The starting design is a 70-residue minibinder of three helices, set against a DUF1858 domain-containing protein from an Acidobacteriota bacterium.

Target: MGRTEKAAITPDTKVGSLLDNFPELEPVLMALSPKFEKLKNPVLRKTVAKVATLRQVAKVGAVPLPLLINELRRAAGMEDLELDTVNPADIAVPSWLNGARPVEAIDIRDDIDAGVQPISIVMKKLNTLNEGEILKVIAPFEPVPLIDLAKKKGFAVHLDKENDTGFMAVYFRKSE

Starting binder: DDDMRAIRYILFIIYMEVEYLIEEVGNENYKKELKEIRDQLDEIFKEYDEDRLIKLLKRFLKLMEEIENN

Predicted starting complex, target first:
């Protein structure tokens, strides 16, 4: 009953799932996300629909996430969803970050714009850190593969939302 | 330009989904095919070619369908 409604239109809902359940919402989605409307190739559009969440669509289209979600929910006859900014990785700031300053901050958005795969660049920077040093990375969304690689190499990782930039801040600390 | 930025964000989204599927699938043949797709996405990320991308995505869509059905 209410379970299906909440699961169907949330930030983590895939575009394809949305349109399968609510095909009438396609014009609403396109009006809110003009960048995706410009994707004319049917194979590209189908792929994006299967892989992109509404959170990612909002980011690509530079549309406020609460606006996107709640316009879609309203068009489907659903109540607004309260979208507080919640850090899903860590609520508490770890002790190693409290009062510490990163030795470097890298904005990988510029790398993506330049056609550079950012994972290898960040890993090179991490390898030059001294013990106890912190690297800050600013990303457009949570870079899970990068985080996993860093953890495998022994780094402590903390995710936070960068209020000044509106993007994800990821902190990496070299272990002893 | 803005259109290429959107394309590059979309490529990064697809890349992350491929990485996710590599970790999720248990079938070693699917995992190998996903790794090949990832390598080709890396090439397209560096030098965009729409025809190459479309051919790759047709293969990726078919593979996702196979994974979903098995």
């Amino acid at each position: 009953m209410g379970r299906t409604e909440k699961a169907a239109i949330t930030p983590d809902t895939k575009v394809g799932s949305l349109l399968d359940n609510f095909p009438e919402l396609e014009p609403v989605l396109m009006a809110l996300s003009p960048k995706f409307e410009k994707l004319k190739n049917p194979v590209l559009r189908k792929t994006v629909a299967k892989v992109a969440t509404l959170r990612q669509v909002a980011k690509v289209g530079a549309v406020p996430l609460p606006l996107l979600i709640n316009e879609l929910r309203r068009a489907a006859g659903m109540e607004d969803l309260e979208l507080d900014t919640v850090n899903p990785a860590d609520i508490a700031v770890p002790s190693w970050l409290n009062g510490a300053r990163p030795v470097e901050a890298i904005d990988i958005r510029d790398d993506i714009d330049a056609g550079v795969q950012p994972i290898s660049i960040v890993m090179k920077k991490l390898n030059t850190l001294n013990e106890g040093e912190i690297l800050k990375v600013i990303a457009p969304f949570e870079p899970v593969p990068l985080i996993d690689l860093a953890k495998k190499k022994g780094f402590a990782v903390h995710l936070d939302k960068e209020n000044d930039t509106g993007f994800m801040a990821v902190y990496f600390r070299k272990s002893e | 330009d803005d259109d290429m930025r959107a394309i590059r964000y979309i490529l990064f989204i697809i890349y992350m989904e491929v990485e996710y599927l590599i970790e999720e699938v248990g079938n070693e043949n699917y995992k190998k095919e996903l790794k090949e797709i990832r390598d080709q996405l890396d090439e397209i990320f560096k030098e965009y070619d729409e025809d190459r991308l479309i051919k790759l995505l047709k293969r990726f869509l078919k593979l996702m369908e196979e994974i979903e059905n098995n």

Binder helix 1 makes most of the contacts, laying nonpolar side chains against target residues such as I112, I119 and F141. Helix 2 meets the target loop around Q117, and helix 3 follows the target helix carrying V43 to K50. Nothing here was measured in a lab: structures and effects alike are computed. Mutations are always in the binder, and each trial is compared with the reference, the best design so far.

## Trial 1

What does R8K+L61A do to the starting design?

Result: The modelled interface deteriorates sharply. K8 keeps arginine's hydrogen bond to the backbone of target D113 but loses G115. L61 lay against target K46, T47 and K50, whereas alanine only grazes K50, and binder I14 and F60 also lose T47. Thinner packing is a plausible cause, though either mutation could be responsible.

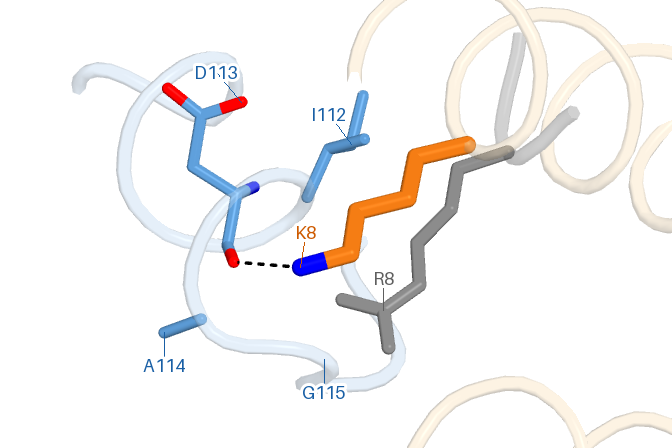
R8K beside target I112, D113 and G115, with the old side chain gray, the new one orange and the target's residues blue. Each close-up shows one of several predicted models, with close polar atoms joined by dashes; a bond that most other predictions lack is treated as absent in the text.

## Trial 2

How does A6F+L57S fare?

Result: The pair is predicted to strengthen binding and becomes the reference. A6 scarcely reached the target, while phenylalanine rests against target K35, F36, K38, L39 and V60. S57 keeps target T47 and gives up L44, which binder L53 and I54 pick up. The ring probably fills vacant space, though its effect is not isolated.

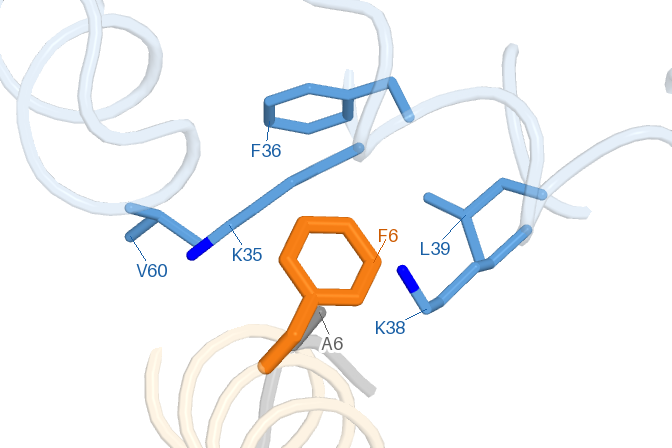
A6F among target K35, F36, K38, L39 and V60.

## Trial 3

What follows from I13L+E24M?

Result: The modelled interface improves, and both mutations are carried forward. L13 keeps target Q56 and F141 but leaves V51 and A52. M24 trades a salt bridge with target K152 for packing against it, and binder Y20 gains target L149. Better nonpolar contact at this end of helix 1 may outweigh the losses.

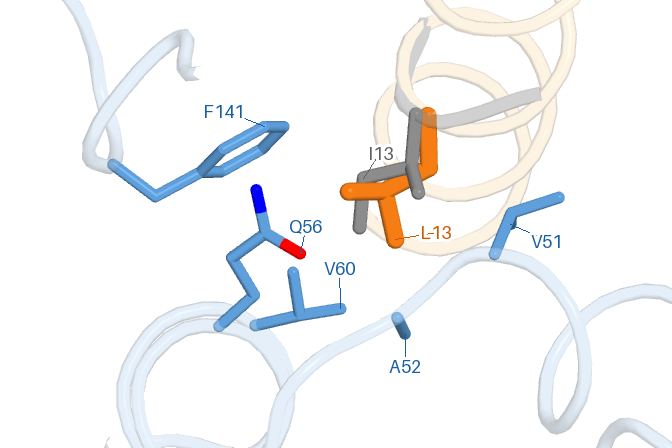
I13L with target V51, A52, Q56 and F141.

## Trial 4

What is the effect of Y20R+F45Y?

Result: Binding is predicted to weaken, so the reference stands. Y20 covered target P145, D148 and L149, but arginine finds no lasting contact, even with the acidic D148 available. Y45 stays on target G115 to Q117 and loses I112. Both sites give up packing, which may explain the decline.

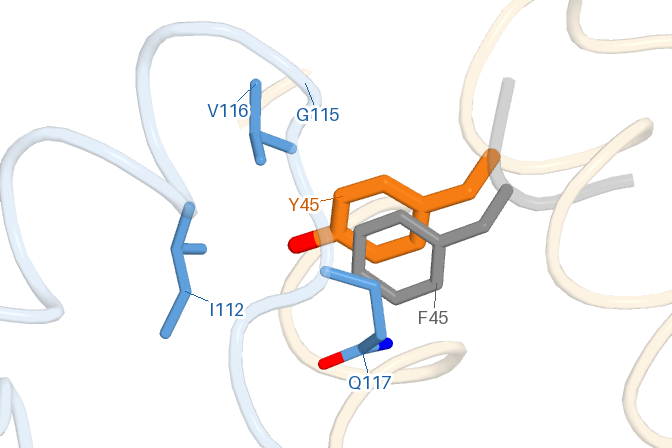
F45Y beside target I112, G115, V116 and Q117.

## Trial 5

Where does L11I+F12M+Y15N leave the design?

Result: Predicted binding is essentially unchanged, and the reference is retained. Neither residue at position 11 holds on to the target. M12 preserves phenylalanine's contacts with target I108, I112, I119 and F141, dropping only P118. N15 keeps target I119 but loses Q117. New contacts elsewhere, including binder M16 with target L146, may offset these losses.

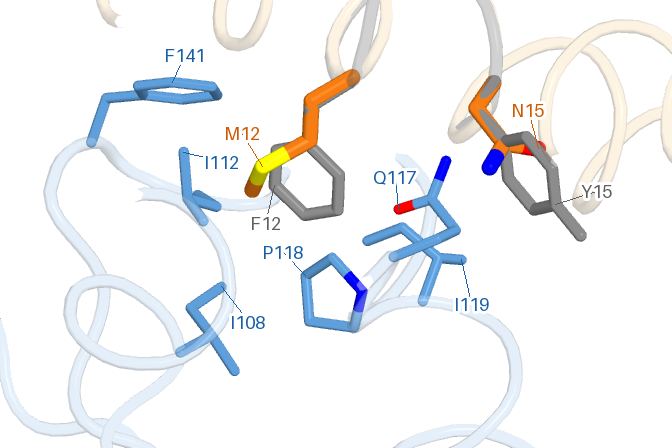
F12M and Y15N with target I108, I112, Q117, I119 and F141.

## Trial 6

How does the interface respond to D3E+F12M+E19V?

Result: The modelled interface improves, making this the reference. E3 loses the salt bridge to target K38, M12 sits as in trial 5, and V19 meets target M123 where glutamate touched I119. Binder R8 gains a hydrogen bond to the backbone of target I112, and E23 reaches target K153, but both also happened in trial 5. Valine against methionine is a plausible nonpolar gain, though no mutation can take sole credit.

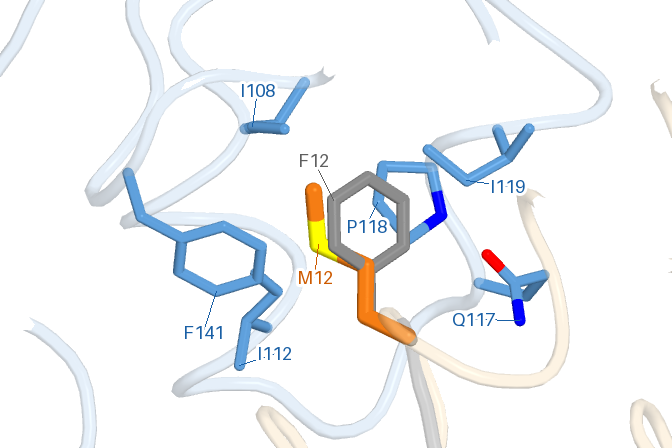
F12M among target I108, I112, P118, I119 and F141.

## Trial 7

What happens with M12E+K58F?

Result: The modelled interface holds about level, and neither mutation is kept. E12 leaves target I108, I119 and F141, but touches I112 and P118 and hydrogen-bonds to Q117. F58 lies against target V43, as lysine did. The new hydrogen bond may compensate for putting a charge near a hydrophobic patch.

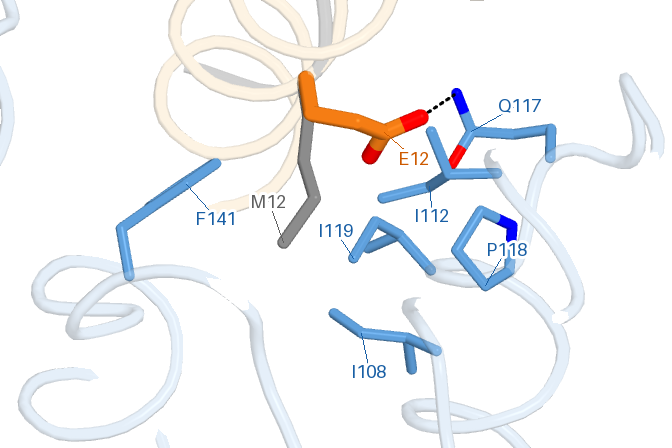
M12E with target I112, Q117, P118 and F141.

## Trial 8

What does R8E+Y20L+F60M do?

Result: Binding is predicted to weaken greatly. R8 hydrogen-bonded to the backbone of target I112 and lay against I112 and G115. Glutamate cannot donate that bond and merely brushes the target, and the salt bridge from binder R5 to target D113 also disappears. L20 retains only L149 of tyrosine's target partners, while position 60 remains marginal. An acid near D113 may be unfavorable, but it shares suspicion with the lost ring.

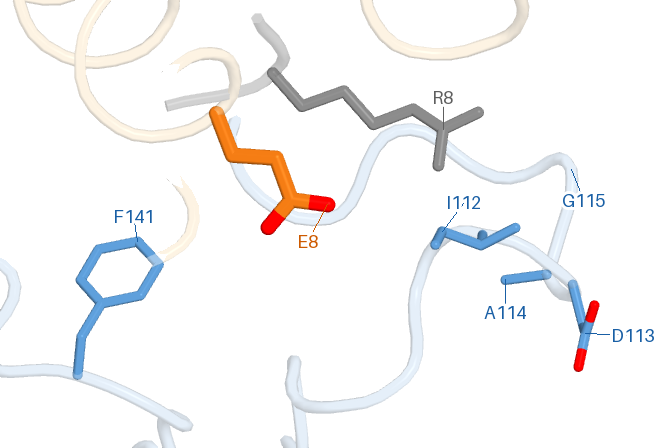
R8E near target I112, D113, G115 and F141.

## Trial 9

How does F6R+M16A+F60L compare with the reference?

Result: The modelled interface deteriorates. R6 replaces the ring's packing with a positive charge close to target K35 and K38. M16 spanned target I119, F141, P143 and P145, whereas alanine reaches only P145. L60, like F60, hardly meets the target. Repulsion and lost packing are both likely contributors.

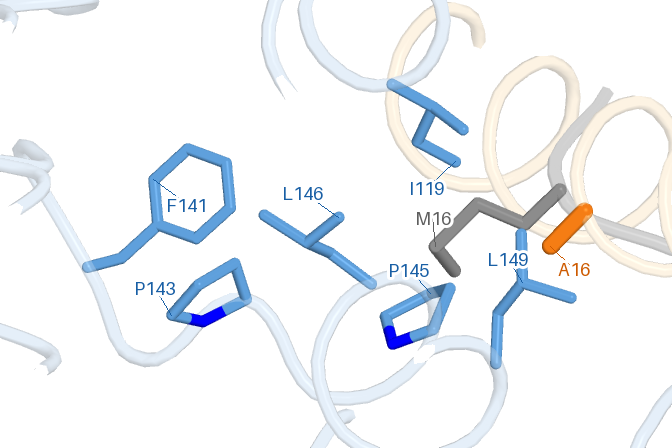
M16A with target I119, F141, P143 and P145.

## Trial 10

What comes of L13Q+E50F?

Result: A large weakening of binding is predicted. Q13 still touches target F141 and now hydrogen-bonds to Q56. Position 50 only skims target N41 and L44 with either side chain. Burying a polar amide where isoleucine and leucine served may be costly, although the contacts alone do not explain so large a drop.

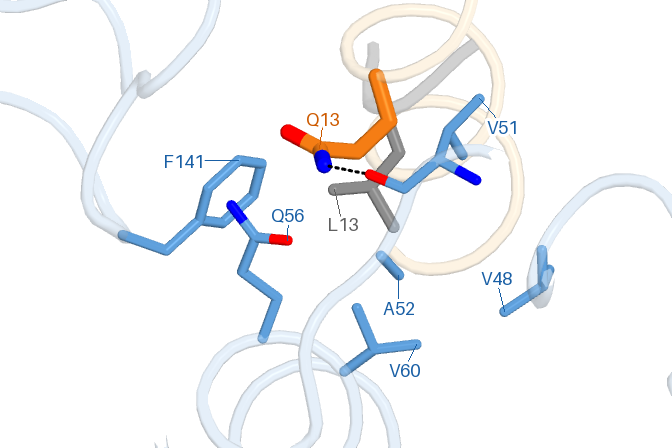
L13Q with target V51, Q56, V60 and F141.

## Trial 11

What is the outcome of M12G+D42Y?

Result: The modelled interface deteriorates severely. Glycine loses all of methionine's contacts with target I108, I112, I119 and F141. Y42, like the aspartate before it, stays at the fringe near target Q117. Since phenylalanine, methionine and glutamate all appeared workable at position 12, the likely trouble is an empty space, perhaps compounded by glycine loosening the helix.

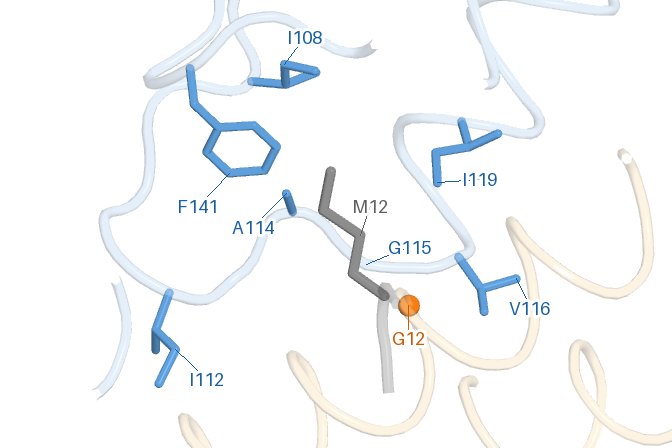
M12G with target I108, I112, I119 and F141.

## Trial 12

How does M16D+F45M turn out?

Result: These mutations are predicted to weaken binding. D16 keeps target I119 and P145 but loses F141 and P143, bringing a charge to a nonpolar surface. F45 covered target I112 and G115 through P118, while methionine touches only Q117. As in trial 9, shortening position 16 accompanies a decline, though the ring at 45 may matter as much.

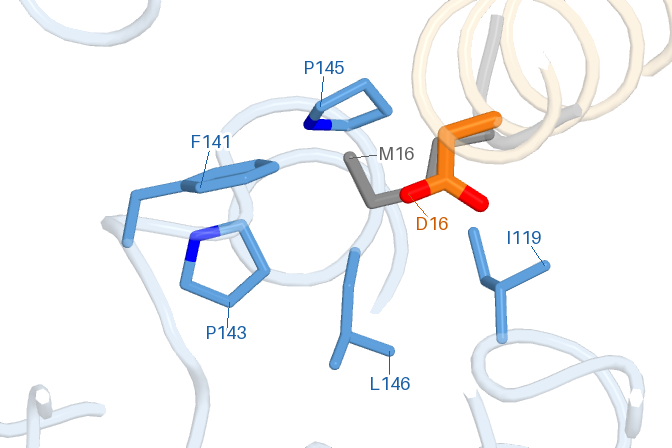
M16D beside target I119, F141, P143 and P145.

## Trial 13

What changes with R8Q+L53M+F60L?

Result: The modelled interface deteriorates. Q8 still touches target I112 but loses the backbone hydrogen bond and G115, and binder F45 slips off target G115 and V116. M53 keeps leucine's contact with target L44, and L60 is again peripheral. The lost contacts cluster around position 8, making it the likeliest cause.

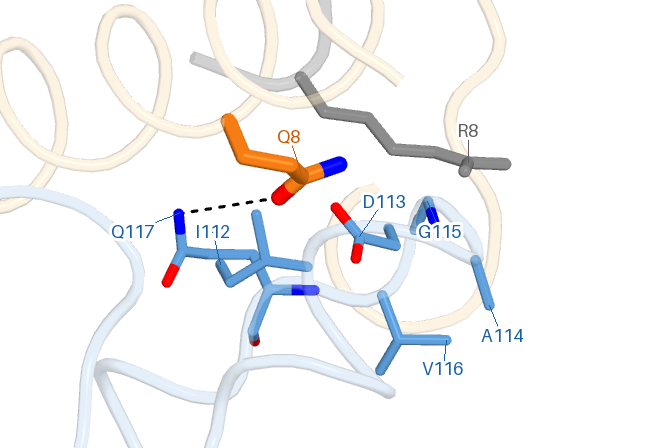
R8Q beside target I112, D113, G115 and V116.

## Trial 14

What does M24F+I54R+E68K bring?

Result: Binding is predicted to weaken. F24 rests on target K152 as methionine did. R54 keeps target N41 but loses the hydrophobic L44, and K68 forfeits glutamate's salt bridge with target K50. These losses along helix 3 probably account for the decline.

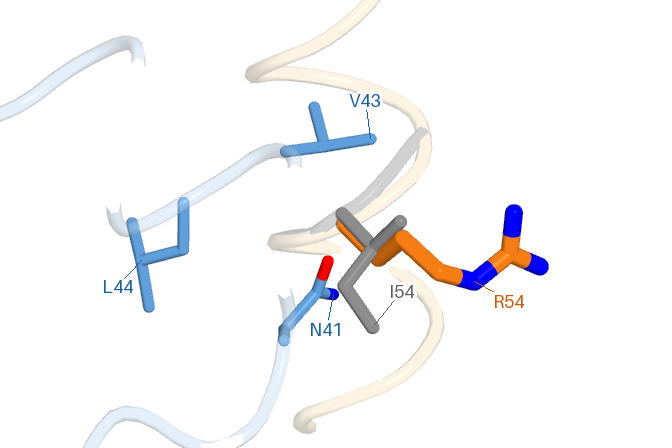
I54R with target N41, V43 and L44.

## Trial 15

What effect does D2K+R8M have?

Result: The modelled interface deteriorates steeply. K2 abandons aspartate's salt bridges with target K35 and K38. M8 touches target I112 and G115 to Q117, and makes a backbone hydrogen bond with Q117, but loses arginine's bond to I112. Binder Y9 also loses target I112 and P140, and L13 loses F141, suggesting that helix 1 sits less well.

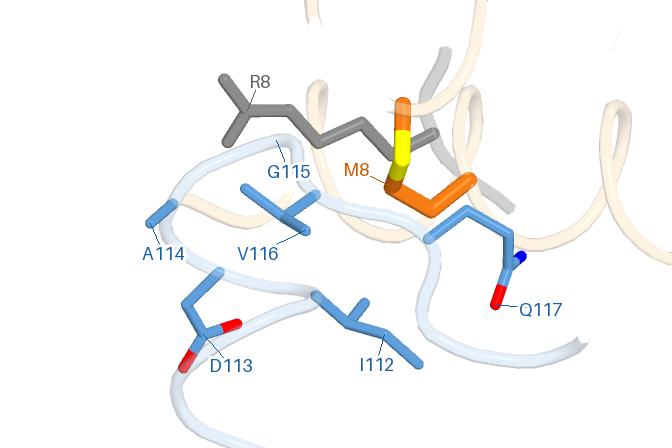
R8M with target I112, G115, V116 and Q117.

## What this target wants

The best design comes from trial 6. It carries D3E+A6F+F12M+I13L+E19V+E24M+L57S and is predicted to bind far more strongly than the start, with a confidently modelled interface.

Final binder: DDEMRFIRYILMLIYMEVVYLIEMVGNENYKKELKEIRDQLDEIFKEYDEDRLIKLSKRFLKLMEEIENN

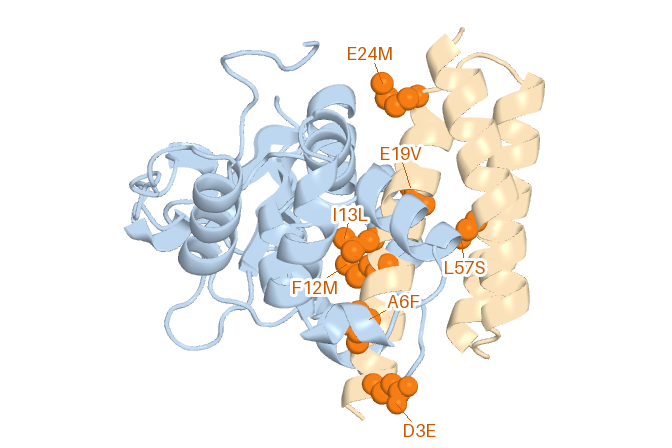
The whole final complex, with the target pale blue, the binder pale orange and side chains that differ from the start shown as orange spheres.

Because mutations came in groups, preferences at single positions are inferences. The predictions favor a largely nonpolar face on binder helix 1: an aromatic ring at 6 against target F36 and V60, a substantial side chain such as methionine at 12, leucine or isoleucine at 13, methionine at 16 over target F141 and P143, and tyrosine at 20 over target P145 and L149. They also favor arginine at binder position 8, beside the backbone of target I112 and D113; every design replacing it fared worse, even with lysine.

Around this core, the models favor binder F45 on the target's G115 to P118 stretch, and I54 and L61 along the target helix bearing L44 and T47. Acids at binder positions 2 and 68 complement target K35, K38 and K50. The predictions argue against positive charges facing those lysines, polar replacements at binder positions 13 and 16, and trimming positions 12, 16 or 61 to glycine or alanine.